The target is the bacterial acyl carrier protein AcpXL: MPQPASAQIEEGVIDVLKNVSRRPIEPMLQSDLVADLGFDSLQVLEVIAELEDRFDISIPLNDVPATRTVAQVVAQVAALVEGRSSA

The starting antibody Fv, with VH and VL each numbered sequentially, is: VH: QVQLVQSGAEVKKPGASVKVSCKASGYTFTSRRIHWVRQAPGQGLEWMGWINPRSGNTNYAQKVQGRVTMTADTSTSTAYMDLRSLRSDDTAVYYCARRLGGLALGVWGQGTTVTVSS VL: DIVMTQTPLSLSVTPGQPASISCKSSQSLMFSDDFNLLYWYLQKPGQPPQLLIYEASNRASGVPDRFSGSGSGTDFTLKISRVEAEDVGIYYCMQTFNESWTFGQGTKVEIK

In silico complex, binder last:
């Protein structure tokens, strides 16, 4: 199975963030999910669940920091997608 | 609105197989995993596993590993759970469920009673 | 597997009186500093389970404020401040800390 390109992962992450948000947002790579995008703890868990299902990955919950940028989320998803295919 | 509607009750003999269906509506079927949970009479809930309809990937609970196959038909938005080599202690209500509200199973099917008796 | 232990397994309550149910996990369910991946469900007779409490202490939509959850780490409690007839059923705790999801054995609540 071919792996998503990096741009496809970024687009998917942004789509998930927009779907979970209670208000219109324009996520940028440097945007912090909590401080800049205003996500609360339930929304962070909803993002995790949607990313797991969309990318068919398992996100280690102990590794999720309290403050997190879009770029960091994209990097984590990309690493998990690559690790799934290389395992 | 999100709904999961399951197939009807089944009566089976030991050694047979059962295939329970779960038709999803109100959302993009391939966007969420479908979980299966069963409940023996007078007993608690037991998680059986999940299927990701987008990829077909599964994760099964160890107790049912080797006897269960979970599949999905994206053309009909329907998930299936096939349990083989039935034993009397497989008698239970079988539920399909989906995450809603973070990691929790927030949407449940109505349940399918499977009775295994000689 | 994370073992979830509920006490009591059965509870008979006079209407209007409080009820309390304990759930203990065999390992910590704490996700980051603020969250515990512990959930409470009510299964009314003849119905599938319905979510009451998510992340240990948050009421799900439409759940009356007489229900409250508390606890952290390995010790969790569900309280009903005034039990009503519609609260009859079996209460389950459940964890999503790892991919091997498990439920407590259930606590049956009845009106006496």
């Amino acid at each position: 199975m071919p792996q998503p390109a990096s741009a496809q992962i970024e687009e998917g992450v942004i789509d998930v963030l927009k779907n979970v948000s209670r208000r219109p947002i324009e996520p940028m790579l440097q945007s912090d999910l909590v401080a800049d995008l205003g996500f609360d703890s339930l929304q962070v868990l909803e993002v995790i669940a949607e990313l797991e299902d969309r990318f068919d990955i398992s996100i280690p919950l102990n590794d999720v920091p309290a403050t997190r940028t879009v770029a960091q989320v994209v990097a984590q998803v990309a690493a998990l997608v690559e690790g799934r295919s290389s395992a | 609105q999100v709904q999961l509607v399951q197939s009807g009750a089944e009566v089976k003999k030991p050694g047979a197989s059962v295939k329970v269906s779960c038709k999803a509506s109100g959302y993009t079927f391939t966007s969420r995993r479908i979980h299966w949970v069963r409940q023996a009479p007078g007993q608690g809930l037991e998680w059986m596993g999940w299927i990701n309809p987008r990829s077909g990937n599964t994760n099964y609970a160890q107790k049912v590993q080797g006897r269960v196959t979970m599949t999905a038909d994206t053309s009909t938005s329907t998930a299936y759970m096939d349990l083989r080599s039935l034993r009397s202690d497989d008698t239970a209500v079988y539920y399909c469920a989906r995450r809603l509200g973070g990691l929790a199973l927030g949407v449940w099917g109505q349940g399918t009673t499977v009775t295994v008796s000689s | 597997d994370i073992v979830m232990t509920q006490t009591p397994l059965s509870l008979s309550v006079t209407p209007g009186q409080p009820a309390s149910i304990s759930c203990k996990s065999s390992q910590s369910l704490m996700f980051s500093d603020d969250f515990n991946l512990l959930y409470w469900y009510l299964q009314k007779p003849g119905q599938p389970p319905q979510l009451l409490i998510y992340e240990a202490s948050n009421r799900a939509s439409g759940v009356p404020d007489r229900f409250s959850g508390s606890g952290s780490g390995t010790d969790f409690t569900l309280k009903i401040s005034r039990v009503e007839a519609e609260d009859v059923g079996i209460y389950y705790c459940m964890q999503t800390f790892n991919e091997s999801w498990t439920f407590g054995q259930g606590t049956k609540v009845e009106i006496k």

All structures and changes in binding here come from computation, not from measurement.

With R to M at VH position 33, the first variant is predicted to bind far worse than the starting design, which serves as the template. In CDR-H1, R33 forms salt bridges with E52 and D53 on a target helix and hydrogen bonds to the backbone of target I57. Methionine is long and flexible but uncharged, and the variant cannot be placed reliably on the target. The missing polar contacts are the likely cause.

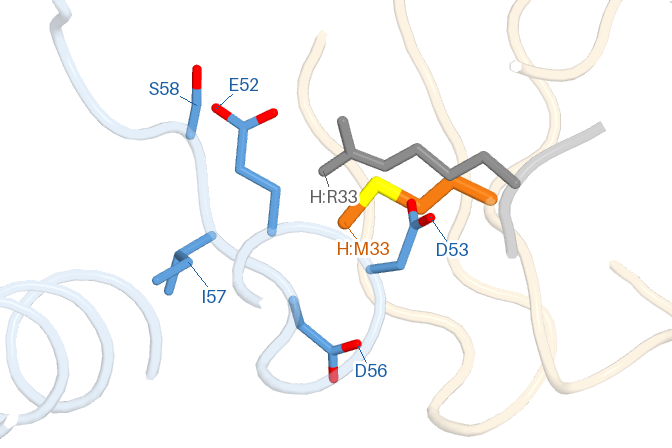
R to M at VH position 33, with the old side chain in gray, the new one in orange and target E52, D53, D56, I57 and S58 in blue. In every panel, a dashed line is a polar contact in that particular model; a bond that most other predictions lack is treated as absent in the text.

R to G at VH position 33 also gives much worse predicted binding. Glycine leaves no side chain to meet target E52 and D53, and again no dependable binding geometry emerges. Extra loop flexibility could contribute, but since methionine fails too, the simpler reading is that this site needs arginine's charged tip. R33 stays.

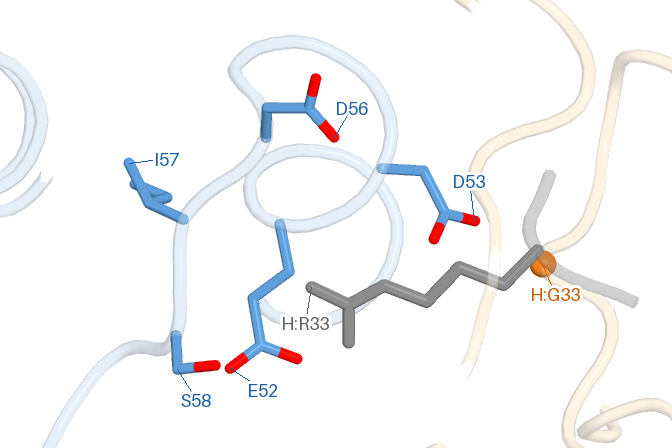
R to G at VH position 33, near target E52, D53 and I57.

Changing F to V at VL position 35 yields a variant that is predicted to bind better. The phenylalanine, in CDR-L1, rests against target S41, whereas valine only grazes S41 and L45. Nearby, VL F31 gains a contact with target I48. Removing the ring may let the loop settle more comfortably against this hydrophobic stretch of helix. This variant becomes the template.

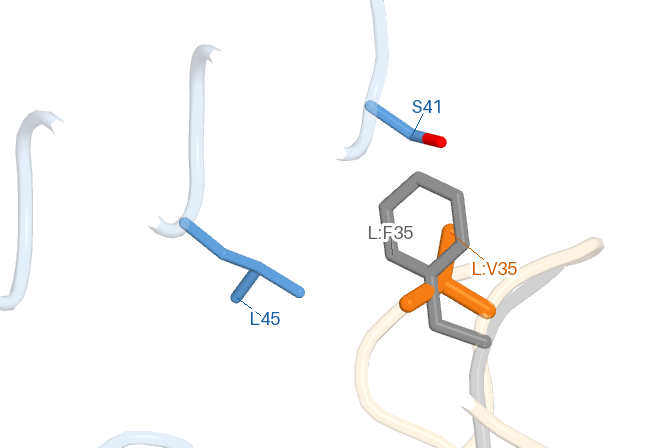
F to V at VL position 35, beside target S41 and L45.

After R to E at VH position 99, the Fv is predicted to bind far worse. In the template, this CDR-H3 arginine lies against target A49 and pairs with target E52. The glutamate variant has no trustworthy model of the complex, but reversing the charge presumably replaces an attraction with repulsion from the acidic helix.

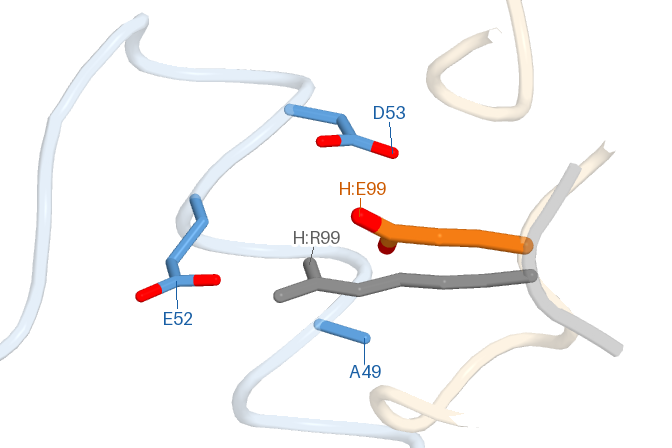
R to E at VH position 99, overlaid on the template's pose, with target A49, E52 and D53.

The mutation R to H at VH position 32 leaves predicted binding about the same. R32, in CDR-H1, leans on target E50 and forms a salt bridge with it. Histidine gives that up for a glancing contact with target D53, and VH R33 loses its packing against target E52. The E50 bridge thus seems replaceable, although the contacts do not show what compensates for it. The template keeps R32.

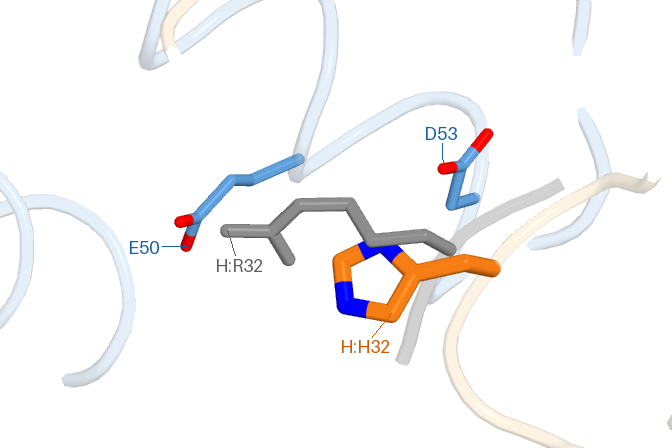
R to H at VH position 32, with target E50 and D53.

A variant with R to N at VH position 99 is predicted to bind much worse. Its position on the target is too uncertain to read contacts from. Asparagine is short and neutral, so it is unlikely to reproduce arginine's contact with target A49 and cannot form the salt bridge to E52. Merely avoiding a negative charge here appears insufficient.

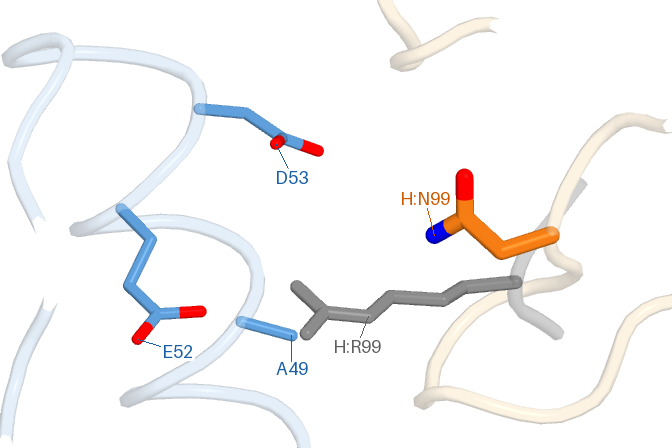
R to N at VH position 99, with target A49, E52 and D53.

S to D at VH position 55 makes little difference to predicted binding. The CDR-H2 serine hydrogen bonds to D56 in a target loop. Aspartate puts a like charge beside D56 but also finds a salt bridge with target R84. The surrounding arginines shift as well: VH R33 gains a bridge to target D56, VH R99 trades target E52 for E46, and VH R32 and R33 lose some packing. The gains and losses plausibly cancel, and S55 is retained.

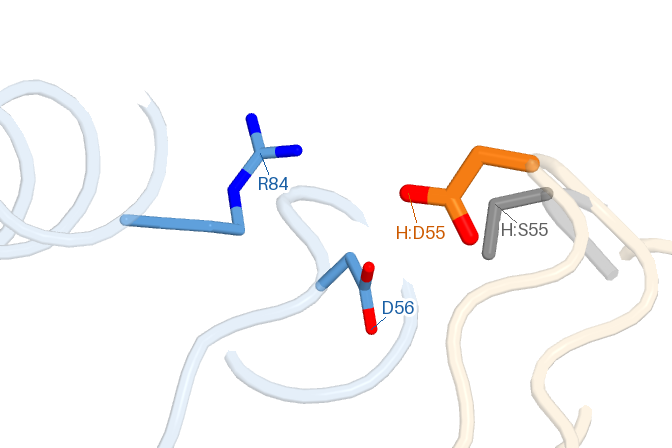
S to D at VH position 55, with target D56 and R84.

With N to R at VH position 52, the design is predicted to bind better. Asparagine in this CDR-H2 position hydrogen bonds to target D56 and the backbone of D53. Arginine forms salt bridges with both, lies along target E52 and D56, and reaches the backbone of E52 and I57. Elsewhere, VH R99 gains a bridge to target E50 and VH R54 a hydrogen bond to the backbone of target D53, while VH R32 and R33 give up some packing. A long, positive side chain seems well matched to the spot where the acidic helix runs into a loop, offering both carboxylates and backbone carbonyls. VH R52 joins VL V35 in the template.

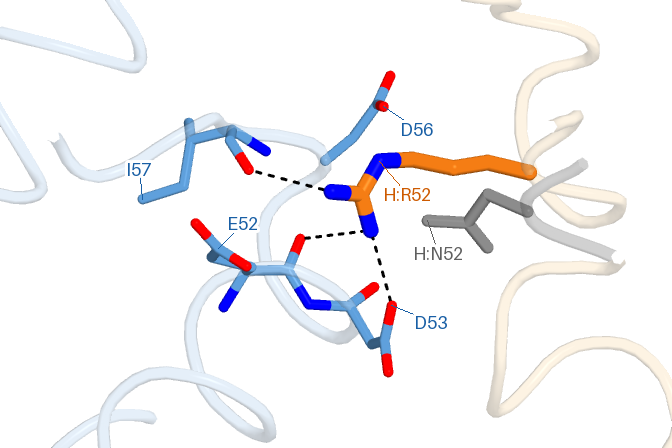
N to R at VH position 52, with target E52, D53, D56 and I57.

Predicted binding gets worse with R to Y at VH position 32. Tyrosine only brushes target D53, and both this position and VH R99 lose their salt bridges to target E50. Histidine was tolerated here, so loss of charge alone is an incomplete explanation. The larger ring may fit less well, or E50 may matter more in the present template.

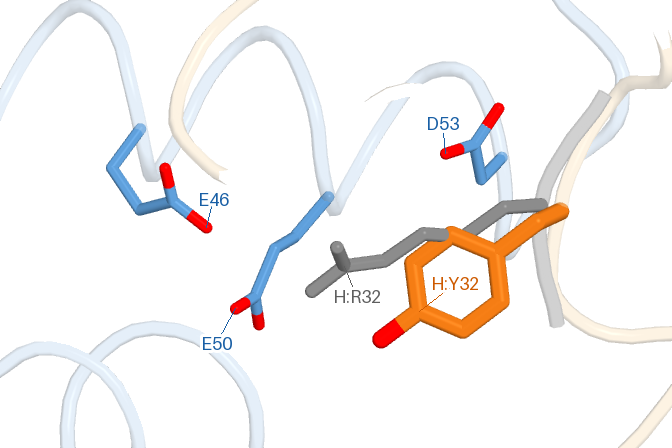
R to Y at VH position 32, with target E46, E50 and D53.

The variant carrying R to S at VH position 52 is predicted to bind far worse. Serine hardly reaches target D56, and arginine's salt bridges and backbone hydrogen bonds disappear. VH R32 and R33 recover their earlier packing, but VH R99 loses its bridge to target E50. Together with the asparagine comparison, this suggests that position 52 benefits from length and positive charge beyond simple polarity.

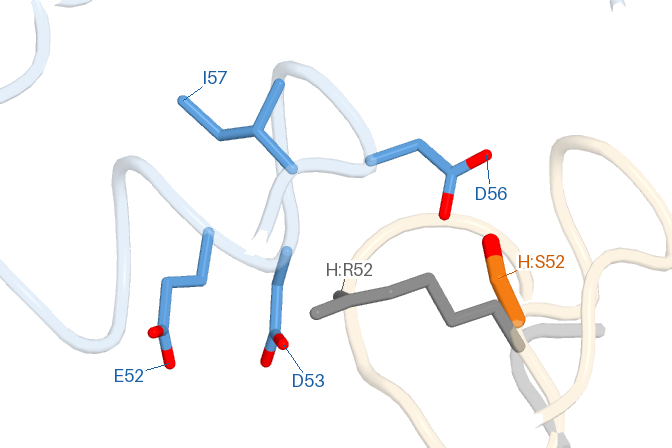
R to S at VH position 52, with target E52, D53, D56 and I57.

Mutating L to Y at VH position 103 gives an Fv that is predicted to bind better. In the template, this CDR-H3 leucine contacts only target L45. Tyrosine keeps that contact, extends along the helix over A49 and E52, and hydrogen bonds to E52. VH R33 and R99 also gain hydrogen bonds to target D53 and A49, respectively, while VH R54 loses its bonds to the target backbone. Tyrosine probably suits this boundary because its ring covers the nonpolar surface while its hydroxyl can meet the acidic one. Y103 is carried forward in the template.

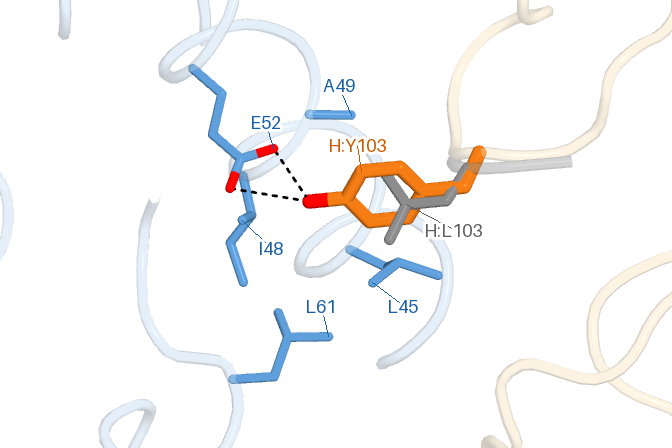
L to Y at VH position 103, with target L45, I48, A49, E52 and L61.

E to W at VL position 55 makes predicted binding much worse. Both glutamate and tryptophan at this CDR-L2 position sit against target L42 and L45, and the only other change is added contact between VH R52 and target D53. These contacts do not explain the drop. The bulky indole may be hard to accommodate, even next to leucines.

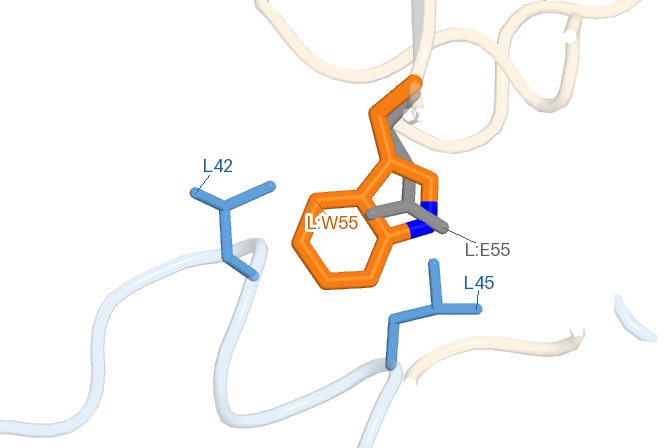
E to W at VL position 55, facing target L42 and L45.

With R to Y at VH position 99, the variant is predicted to bind far worse. In this template, R99 bridges to target E50 and D53, lies across A49 and E50, and hydrogen bonds to the A49 backbone. Tyrosine touches only D53, with which it forms a hydrogen bond. Acidic, small polar and aromatic replacements have all fared badly, which points to a need for positive charge combined with reach.

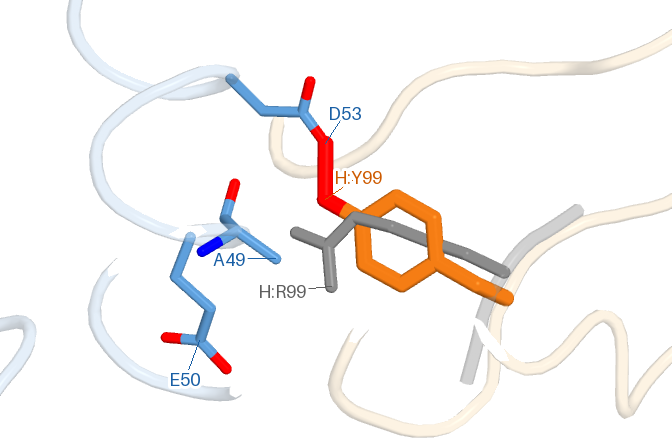
R to Y at VH position 99, with target A49, E50 and D53.

A change of Y to W at VL position 54, in the framework, is predicted to make the Fv bind worse. Tyrosine only skims target L42, while tryptophan makes fuller contact, and VH R99 and G102 pick up interactions with target E46. However, VH R33 loses its packing and backbone hydrogen bond with target D53, and VH R99 loses its bond to the backbone of target A49. The larger ring may nudge the Fv away from more valuable contacts.

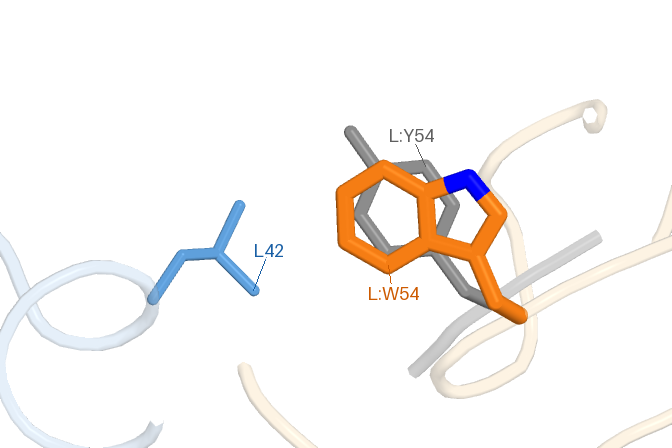
Y to W at VL position 54, next to target L42.

The variant with E to Q at VL position 55 is predicted to bind about as well as the template. Glutamine has nearly the same shape as glutamate and meets the same target residues, L42 and L45. Set beside the tryptophan result, this suggests that size matters more here than the negative charge. E55 remains.

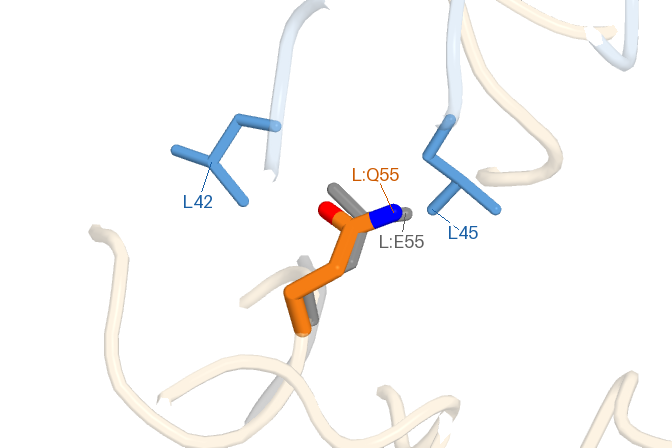
E to Q at VL position 55, facing target L42 and L45.

Predicted binding is essentially unchanged by V to I at VL position 35. Valine sits against target S41 and L42 in this template, and isoleucine does the same. The extra carbon apparently fits without adding anything useful, so V35 is kept.

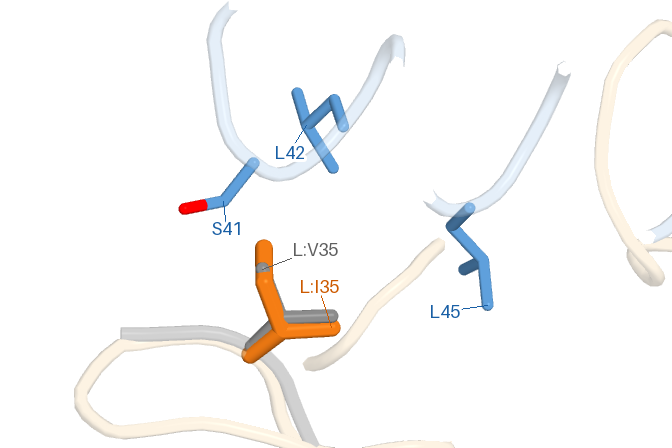
V to I at VL position 35, with target S41, L42 and L45.

The best design overall combines F to V at VL position 35, N to R at VH position 52 and L to Y at VH position 103, and it is predicted to bind far better than the start. Its sequence is: VH: QVQLVQSGAEVKKPGASVKVSCKASGYTFTSRRIHWVRQAPGQGLEWMGWIRPRSGNTNYAQKVQGRVTMTADTSTSTAYMDLRSLRSDDTAVYYCARRLGGYALGVWGQGTTVTVSS VL: DIVMTQTPLSLSVTPGQPASISCKSSQSLMFSDDVNLLYWYLQKPGQPPQLLIYEASNRASGVPDRFSGSGSGTDFTLKISRVEAEDVGIYYCMQTFNESWTFGQGTKVEIK

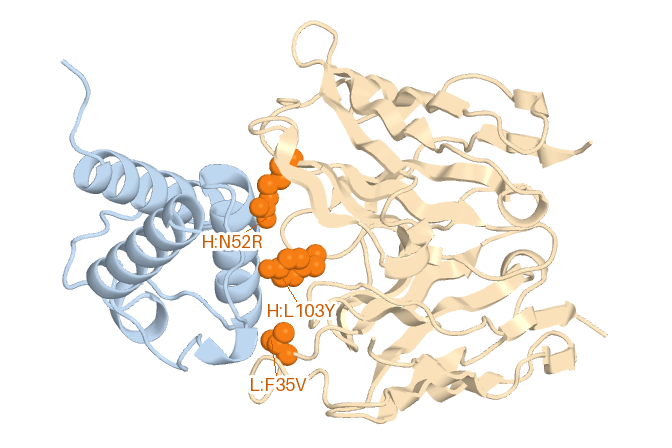
The whole final complex, with the target in pale blue, the binder in pale orange and the side chains that differ from the start as orange spheres.

Against AcpXL, the predictions favor a binder that presents arginines to the acidic patch of target E50, E52, D53 and D56. In the confidently modelled final interface, VH R33, R52 and R99 carry this role, and every replacement tried for those arginines is predicted to bind far worse. VH R32 is less strict, tolerating histidine in one template though not tyrosine in another. VH S55 and N57 add hydrogen bonds to target D56.

Where the acidic patch meets target L45 and A49, the predictions favor tyrosine at VH position 103, which offers both a ring and a hydrogen bond. Beyond it, VL F31 and L37 cover the hydrophobic surface around target L45 and L61, although neither is varied here. Near target S41 and L42, moderate size is favored: valine or isoleucine at VL position 35, and glutamate or glutamine at VL position 55. The changes to avoid are removing the key VH arginines and crowding this edge of the interface with phenylalanine at VL position 35 or tryptophan at VL position 54 or 55.